# A nanobody against the glycyl-tRNA synthetase alpha subunit

The target is the alpha subunit of glycyl-tRNA synthetase from Gammaproteobacteria, possibly just one domain of it. The site is a mostly helical surface with an adjoining loop.

Target sequence: MALTDNPEVNALIDRLCAEGCTVVQEYILALESGTEHPAYAHLDTAGRRLLLAELRAIMAVYESQG

Starting nanobody: QVQLVESGGGSVQAGGSLRLSCAASGNISRTTVYGWFRQAPGKEREGVAALFRLISLTYYADSVKGRFTVSLDNAKNTVYLQMNSLKPEDTALYYCAALRYTGYSNVMDDSSYNYWGQGTQVTVSA

Computed backbone of the complex, before any changes:
């Protein structure tokens, strides 16, 4: 299921979310800090911004559900 | 609730090394990042190093890159800060901190961290 118009970002979101909520939170923190990581090293700045926005939206849903 | 206890501080001459330890206990399963901070007399507390607990990523302040290394012993839940090539400018009270992600956060910003140790003093003589 496509979350964005970027298929590469969508596939990465699926893989990262499968690792669990705390892992996703760590990727969010890494992206916010501008820190390089192999998981998203292939994305350009726009792709990383899109990835970050979608991961934040996903975590906001999890946090609201408790 | 997370408890953090620092140790390993002391006095050393410039060029020397020290290794700080931070033992973490309590409900640590939701901790995302461990951070090391320092505060020199008359200065604001500043981020030194951060270690991402699960994705094994580290981040360093420019002033310590290449000299300091942060690491984690998962079996002991103990975070280390190896400080090499120490300079008088590194003199400070060093704090260990733990971050539980609750929204927009910056791993080098002390306001992002939920749990703090009491600090350990590092003094580097010229």
């Amino acid at each position: 299921m496509a979350l964005t118009d970027n298929p590469e970002v969508n596939a990465l979101i699926d893989r990262l979310c499968a690792e669990g909520c705390t892992v996703v939170q760590e990727y969010i923190l890494a992206l916010e800090s501008g820190t390089e990581h192999p998981a998203y090293a292939h994305l350009d700045t726009a792709g990383r911004r899109l990835l970050l926005a979608e991961l934040r939206a996903i975590m906001a849903v999890y946090e609201s559900q408790g | 609730q997370v408890q953090l206890v620092e140790s390993g501080g002391g006095s050393v001459q410039a060029g020397g090394s020290l290794r700080l330890s931070c033992a973490a206990s309590g409900n640590i399963s939701r901790t995302t990042v461990y951070g090391w901070f320092r505060q020199a007399p008359g200065k604001e507390r500043e981020g030194v190093a951060a270690l991402f607990r699960l994705i094994s990523l580290t981040y360093y302040a420019d002033s310590v890159k290449g000299r300091f290394t942060v690491s984690l012993d998962n079996a002991k839940n103990t975070v280390y800060l190896q400080m090499n090539s120490l300079k008088p400018e590194d003199t400070a009270l060093y704090y260990c901190a733990a971050l539980r992600y609750t929204g927009y956060s910056n791993v080098m910003d002390d306001s992002s961290y939920n749990y703090w140790g009491q600090g350990t003093q590092v003094t580097v003589s010229a």

Both chains are numbered sequentially, without an antibody numbering scheme. All structures here are computed, so every effect on binding is a prediction rather than a measurement.

The site spans the target helix from T22 to S33, the loop from T35 to H37, and nearby helical residues R56 and M59. The starting nanobody reaches it with all three binding loops, CDR1 to CDR3. Each variant makes one swap in the best design so far and is compared with that design.

## The CDR3 edge and the other binding loops

Binder Y104 in CDR3 rests against target R56. What does Y104D do?

Prediction: Modelled affinity is about the same, and the swap is not kept. D104 makes no lasting target contact, which suggests that the tyrosine's packing contributes little.

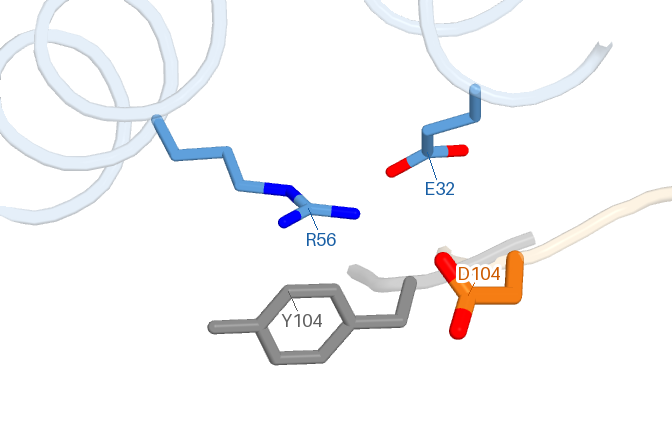
Y104D is shown near target E32 and R56, with the old side chain gray, the new one orange and target residues blue. In every panel, a dashed line is a polar contact in that particular model; the text follows the consensus of the predictions, so the two can differ.

Binder I55 in CDR2 lies against target E26, Y27 and H37, with backbone hydrogen bonds to E26 and H37. How does I55V fare?

Prediction: The modelled interface deteriorates sharply, so I55 stays. No reliable binding arrangement emerges, perhaps because valine, one carbon smaller, cannot fill the space.

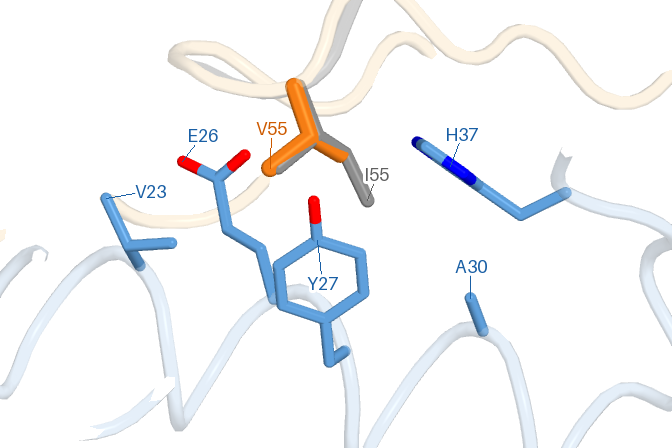
I55V is shown with target V23, E26, Y27, A30 and H37.

Binder R30 in CDR1 only grazes target T22. What follows from R30K?

Prediction: Computed affinity holds level, and R30 remains. Lysine keeps the charge but has no steady target partner, as might suit a peripheral position.

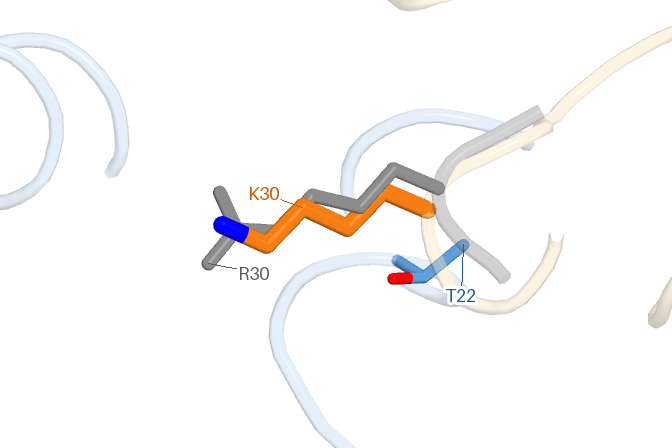
R30K is shown with target T22.

What if Y104K replaces the binder ring that rests on target R56?

Prediction: The modelled interface is essentially unchanged, and tyrosine stays. K104 only brushes target E32, apparently too lightly for their opposite charges to matter.

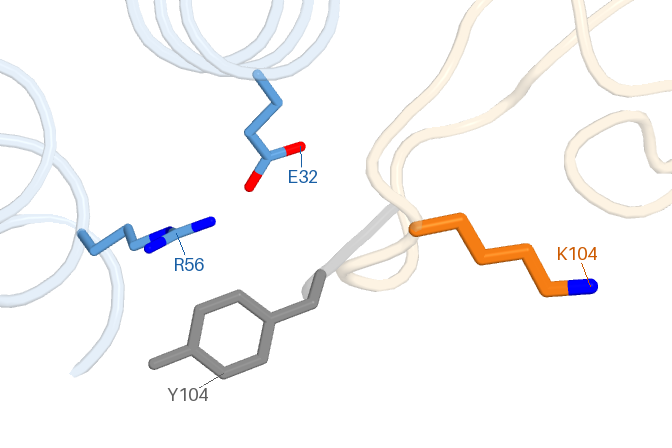
Y104K is shown with target E32 and R56.

How does Y104V compare with that same tyrosine against target R56?

Prediction: Expected affinity hardly moves, and the swap is set aside. V104 skims target E32 and R56. With acidic, basic and hydrophobic replacements faring alike, this position probably bears little load.

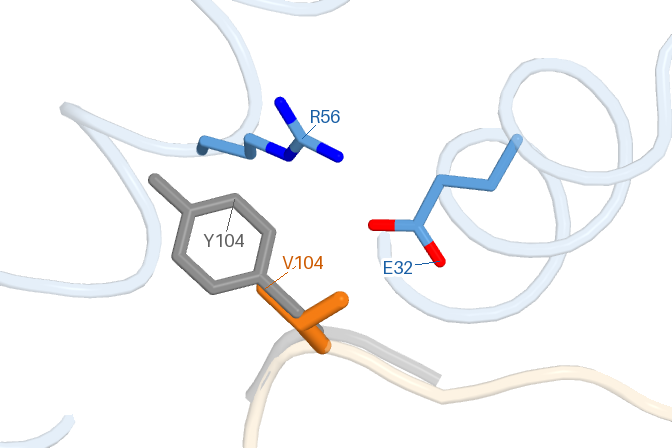
Y104V is shown with target E32 and R56.

## CDR2 and CDR1 around target E26

Binder F52 in CDR2 covers target E26, L29 and A30. What does F52Y change?

Prediction: Modelled affinity stays level, so the swap is not adopted. Y52 keeps the packing and hydrogen-bonds to target T35, while binder V107 gains a backbone hydrogen bond to target S33. These bonds may only repay the cost of displacing water.

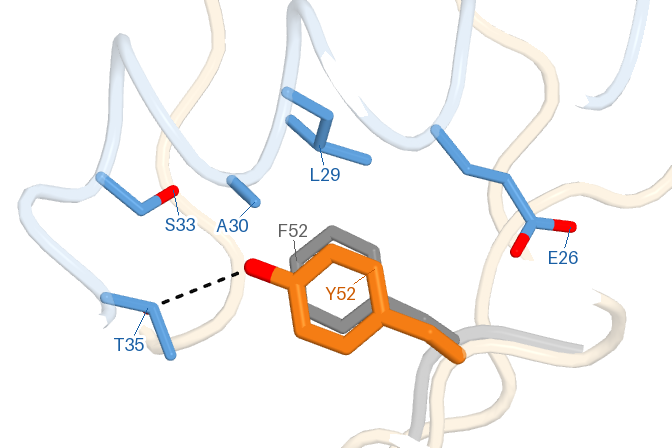
F52Y is shown with target E26, L29, A30, S33 and T35.

What happens when F52W enlarges the binder ring over target E26, L29 and A30?

Prediction: The swap is predicted to stabilize the complex and joins the best design so far. W52 keeps those contacts and hydrogen-bonds to the backbone of target E26. Tryptophan offers a broader surface and a ring NH, plausibly better placed for this helix than tyrosine's hydroxyl.

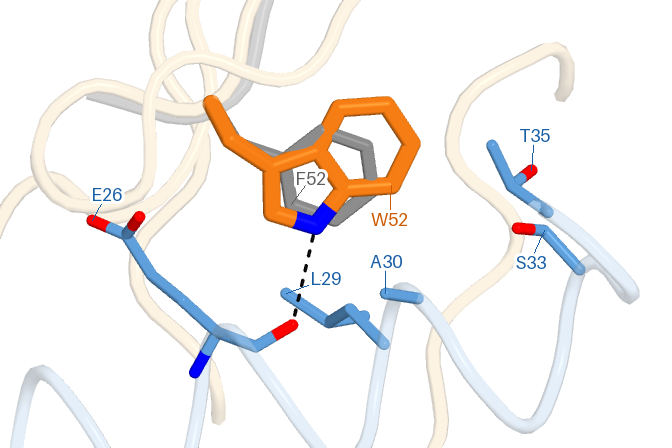
F52W is shown with target E26, L29, A30, S33 and T35.

Binder R53 in CDR2 now lightly touches target T22 and E26. What is the effect of R53K?

Prediction: Predicted affinity falls, and R53 stays. K53 makes a backbone hydrogen bond to target E26, but binder T32 loses its packing on target L29. Arginine may help position the neighboring loop.

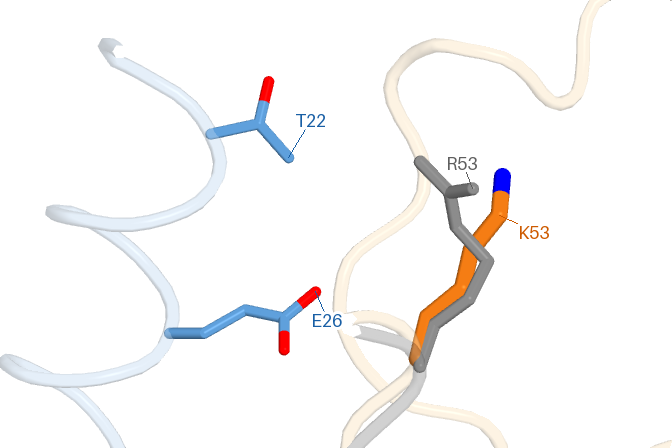
R53K is shown with target T22 and E26.

Binder T32 in CDR1 sits against target E26 and L29. How does T32W fare?

Prediction: The swap is predicted to destabilize the complex severely and is dropped. The nanobody cannot be placed with confidence, possibly because tryptophan is too bulky for threonine's space.

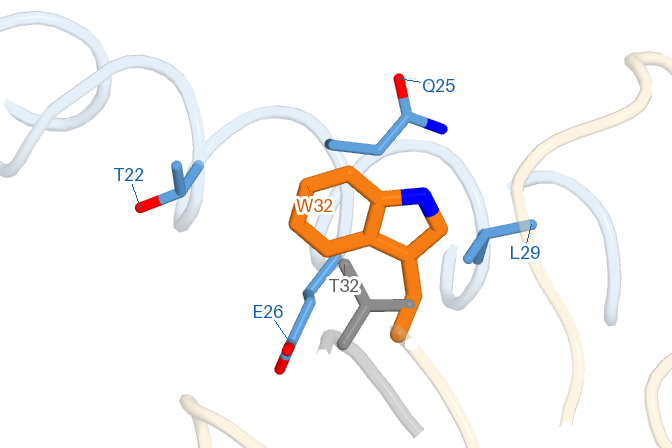
T32W is shown with target T22, Q25, E26 and L29.

Binder I55 still packs against target E26, Y27 and H37. What does I55Y do?

Prediction: Predicted affinity falls steeply, so isoleucine remains. The model finds no dependable pose. A large, rigid ring may fit this spot as poorly as the short valine.

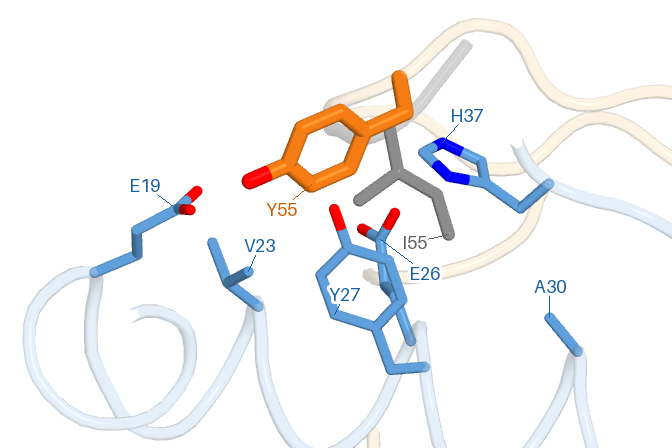
I55Y, laid onto the earlier design's pose, is shown with target V23, E26, Y27, A30 and H37.

Binder S29 in CDR1 just reaches target T22. What comes of S29T?

Prediction: The modelled interface is much the same, and serine stays. Threonine touches target T22 just as faintly, so its extra methyl group seems to add little.

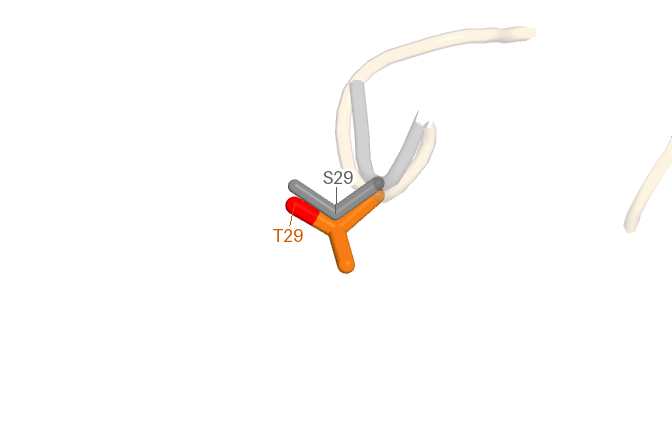
S29T is shown with no target residue close enough to draw.

Binder L54 in CDR2 contacts target T22, V23 and E26, with a backbone hydrogen bond to E26. How does L54M compare?

Prediction: The modelled interface deteriorates, and leucine is retained. M54 keeps the hydrogen bond and most of the packing but loses target T22. An unbranched chain probably covers this patch less well.

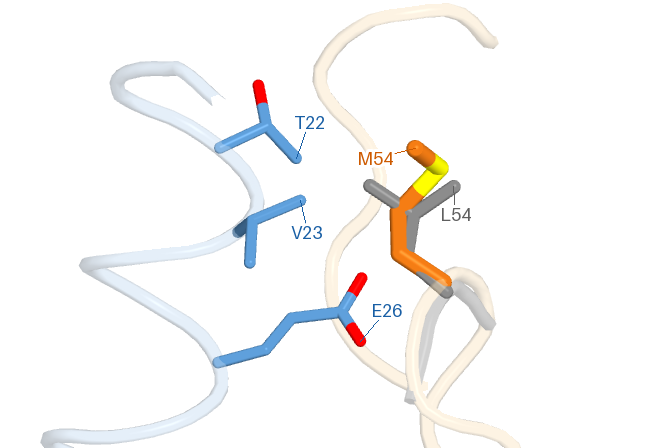
L54M is shown with target T22, V23 and E26.

What if L54A shortens the binder side chain lying on target T22, V23 and E26?

Prediction: Predicted affinity falls, and the swap is discarded. A54 keeps only the backbone hydrogen bond, and binder T32 no longer packs against target L29. Both swaps here suggest that leucine's shape matters.

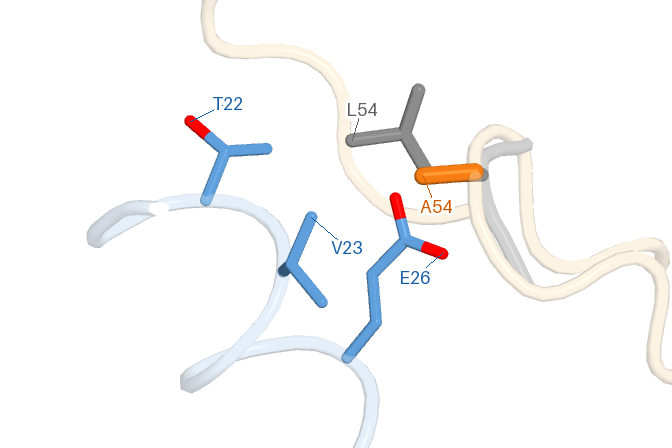
L54A is shown with target T22, V23 and E26.

## CDR3 and CDR2 along the helix and loop

Binder Y101 in CDR3 lies across target Q25, I28 and L29. What does Y101N do?

Prediction: The swap is predicted to destabilize the complex, so Y101 stays. N101 merely grazes target Q25 and L29. A small polar amide likely cannot replace a ring on this largely hydrophobic patch.

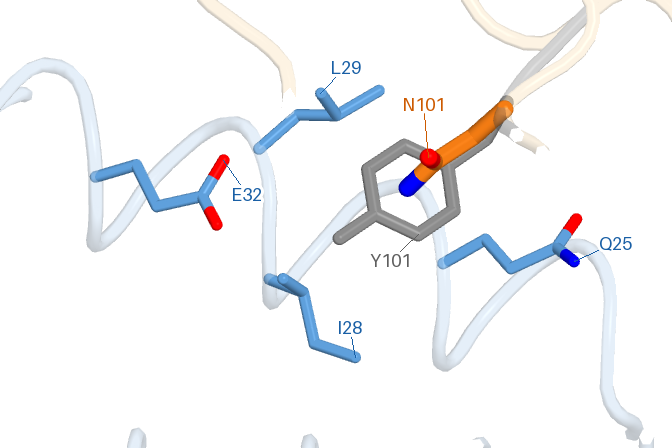
Y101N is shown with target Q25, I28, L29 and E32.

Binder R53 has only glancing contact with target T22 and E26. How does R53Y fare?

Prediction: The modelled interface deteriorates greatly, and arginine remains. No trustworthy pose is found. Arginine's sparse contacts do not explain so large a loss.

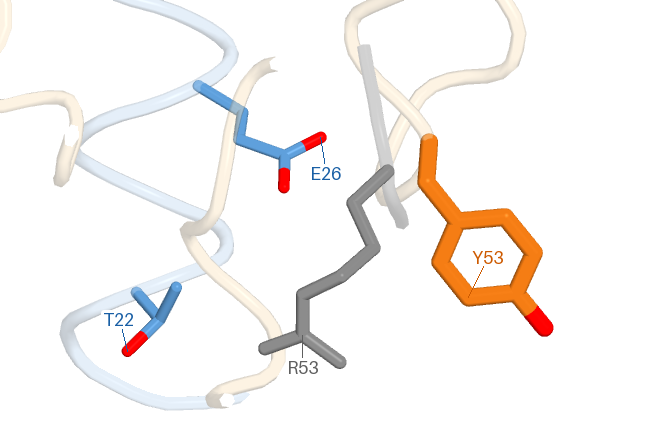
R53Y, laid onto the earlier design's pose, is shown with target T22 and E26.

Binder L57 in CDR2 meets target A30, T35 and H37. What follows from L57F?

Prediction: Predicted affinity falls sharply, and L57 stays. The variant has no convincing bound position, perhaps because a rigid ring crowds the junction of helix and loop.

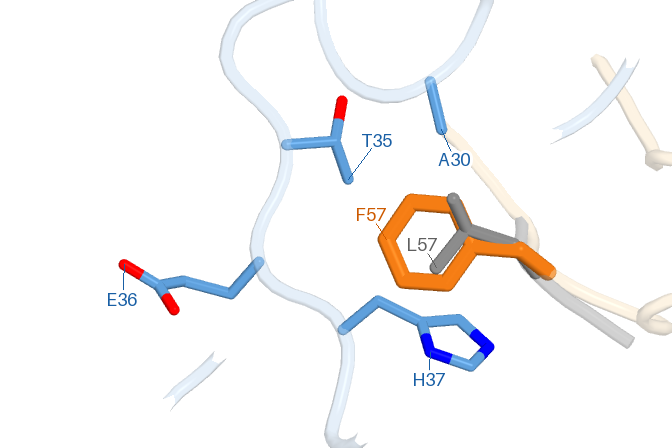
L57F is shown with target A30, T35, E36 and H37.

Binder S105 in CDR3 now brushes target L29 and E32. What is the effect of S105Q?

Prediction: Predicted affinity rises, and the swap is carried forward alongside F52W. Q105 touches the same two residues just as lightly, so the contacts leave the gain unexplained.

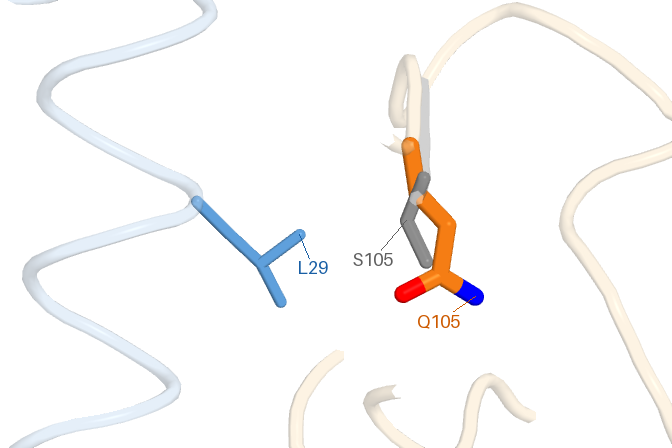
S105Q is shown with target L29.

Binder I55 rests on target E26, Y27 and H37, with backbone hydrogen bonds to E26 and H37. What does I55L do?

Prediction: The modelled interface improves, and the swap is kept. L55 retains all three packing partners and the bond to E26, although the bond to H37 disappears and binder L57 stops packing against target A30. Leucine keeps isoleucine's size, unlike valine or tyrosine, and its shifted branch may fit more comfortably. The contacts alone do not show why.

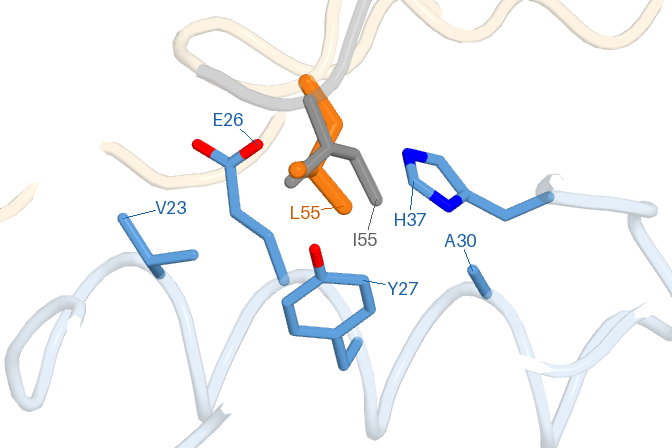
I55L is shown with target V23, E26, Y27, A30 and H37.

## The whole interface

The best design overall is F52W+I55L+S105Q. Its predicted binding is far better than the starting nanobody's, and its interface is modelled with moderate confidence.

Final nanobody: QVQLVESGGGSVQAGGSLRLSCAASGNISRTTVYGWFRQAPGKEREGVAALWRLLSLTYYADSVKGRFTVSLDNAKNTVYLQMNSLKPEDTALYYCAALRYTGYQNVMDDSSYNYWGQGTQVTVSA

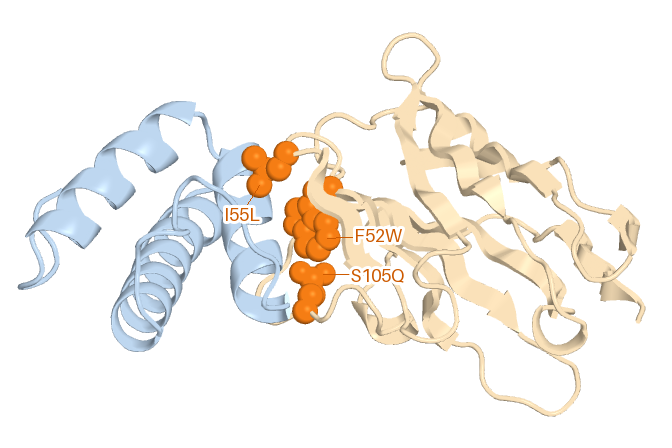
The final complex is shown with the target pale blue, the binder pale orange and the side chains of F52W+I55L+S105Q as orange spheres.

## What this target wants from a binder

The predictions favor close hydrophobic packing around target E26 and L29, supported by hydrogen bonds to E26 that involve backbone atoms. Binder CDR2 carries much of this: tryptophan at 52 lies on the helix, leucine at 54 covers target T22 and V23, leucine at 55 meets target Y27 and H37, and leucine at 57 reaches the target loop.

Elsewhere on the binder, they favor tyrosine at 101, which finally contacts target Q25, I28, L29 and M59, and a compact threonine at 32. Arginine at 53 and glutamine at 105 are also preferred, for less clear reasons. Binder positions 29, 30 and 104 are indifferent to the swaps tried.

The predictions argue against aromatic replacements at binder positions 32, 53, 55 and 57, and against smaller side chains at 54, 55 and 101. Even the conservative R53K and L54M lower predicted affinity, so similar chemistry is no guarantee of a similar fit.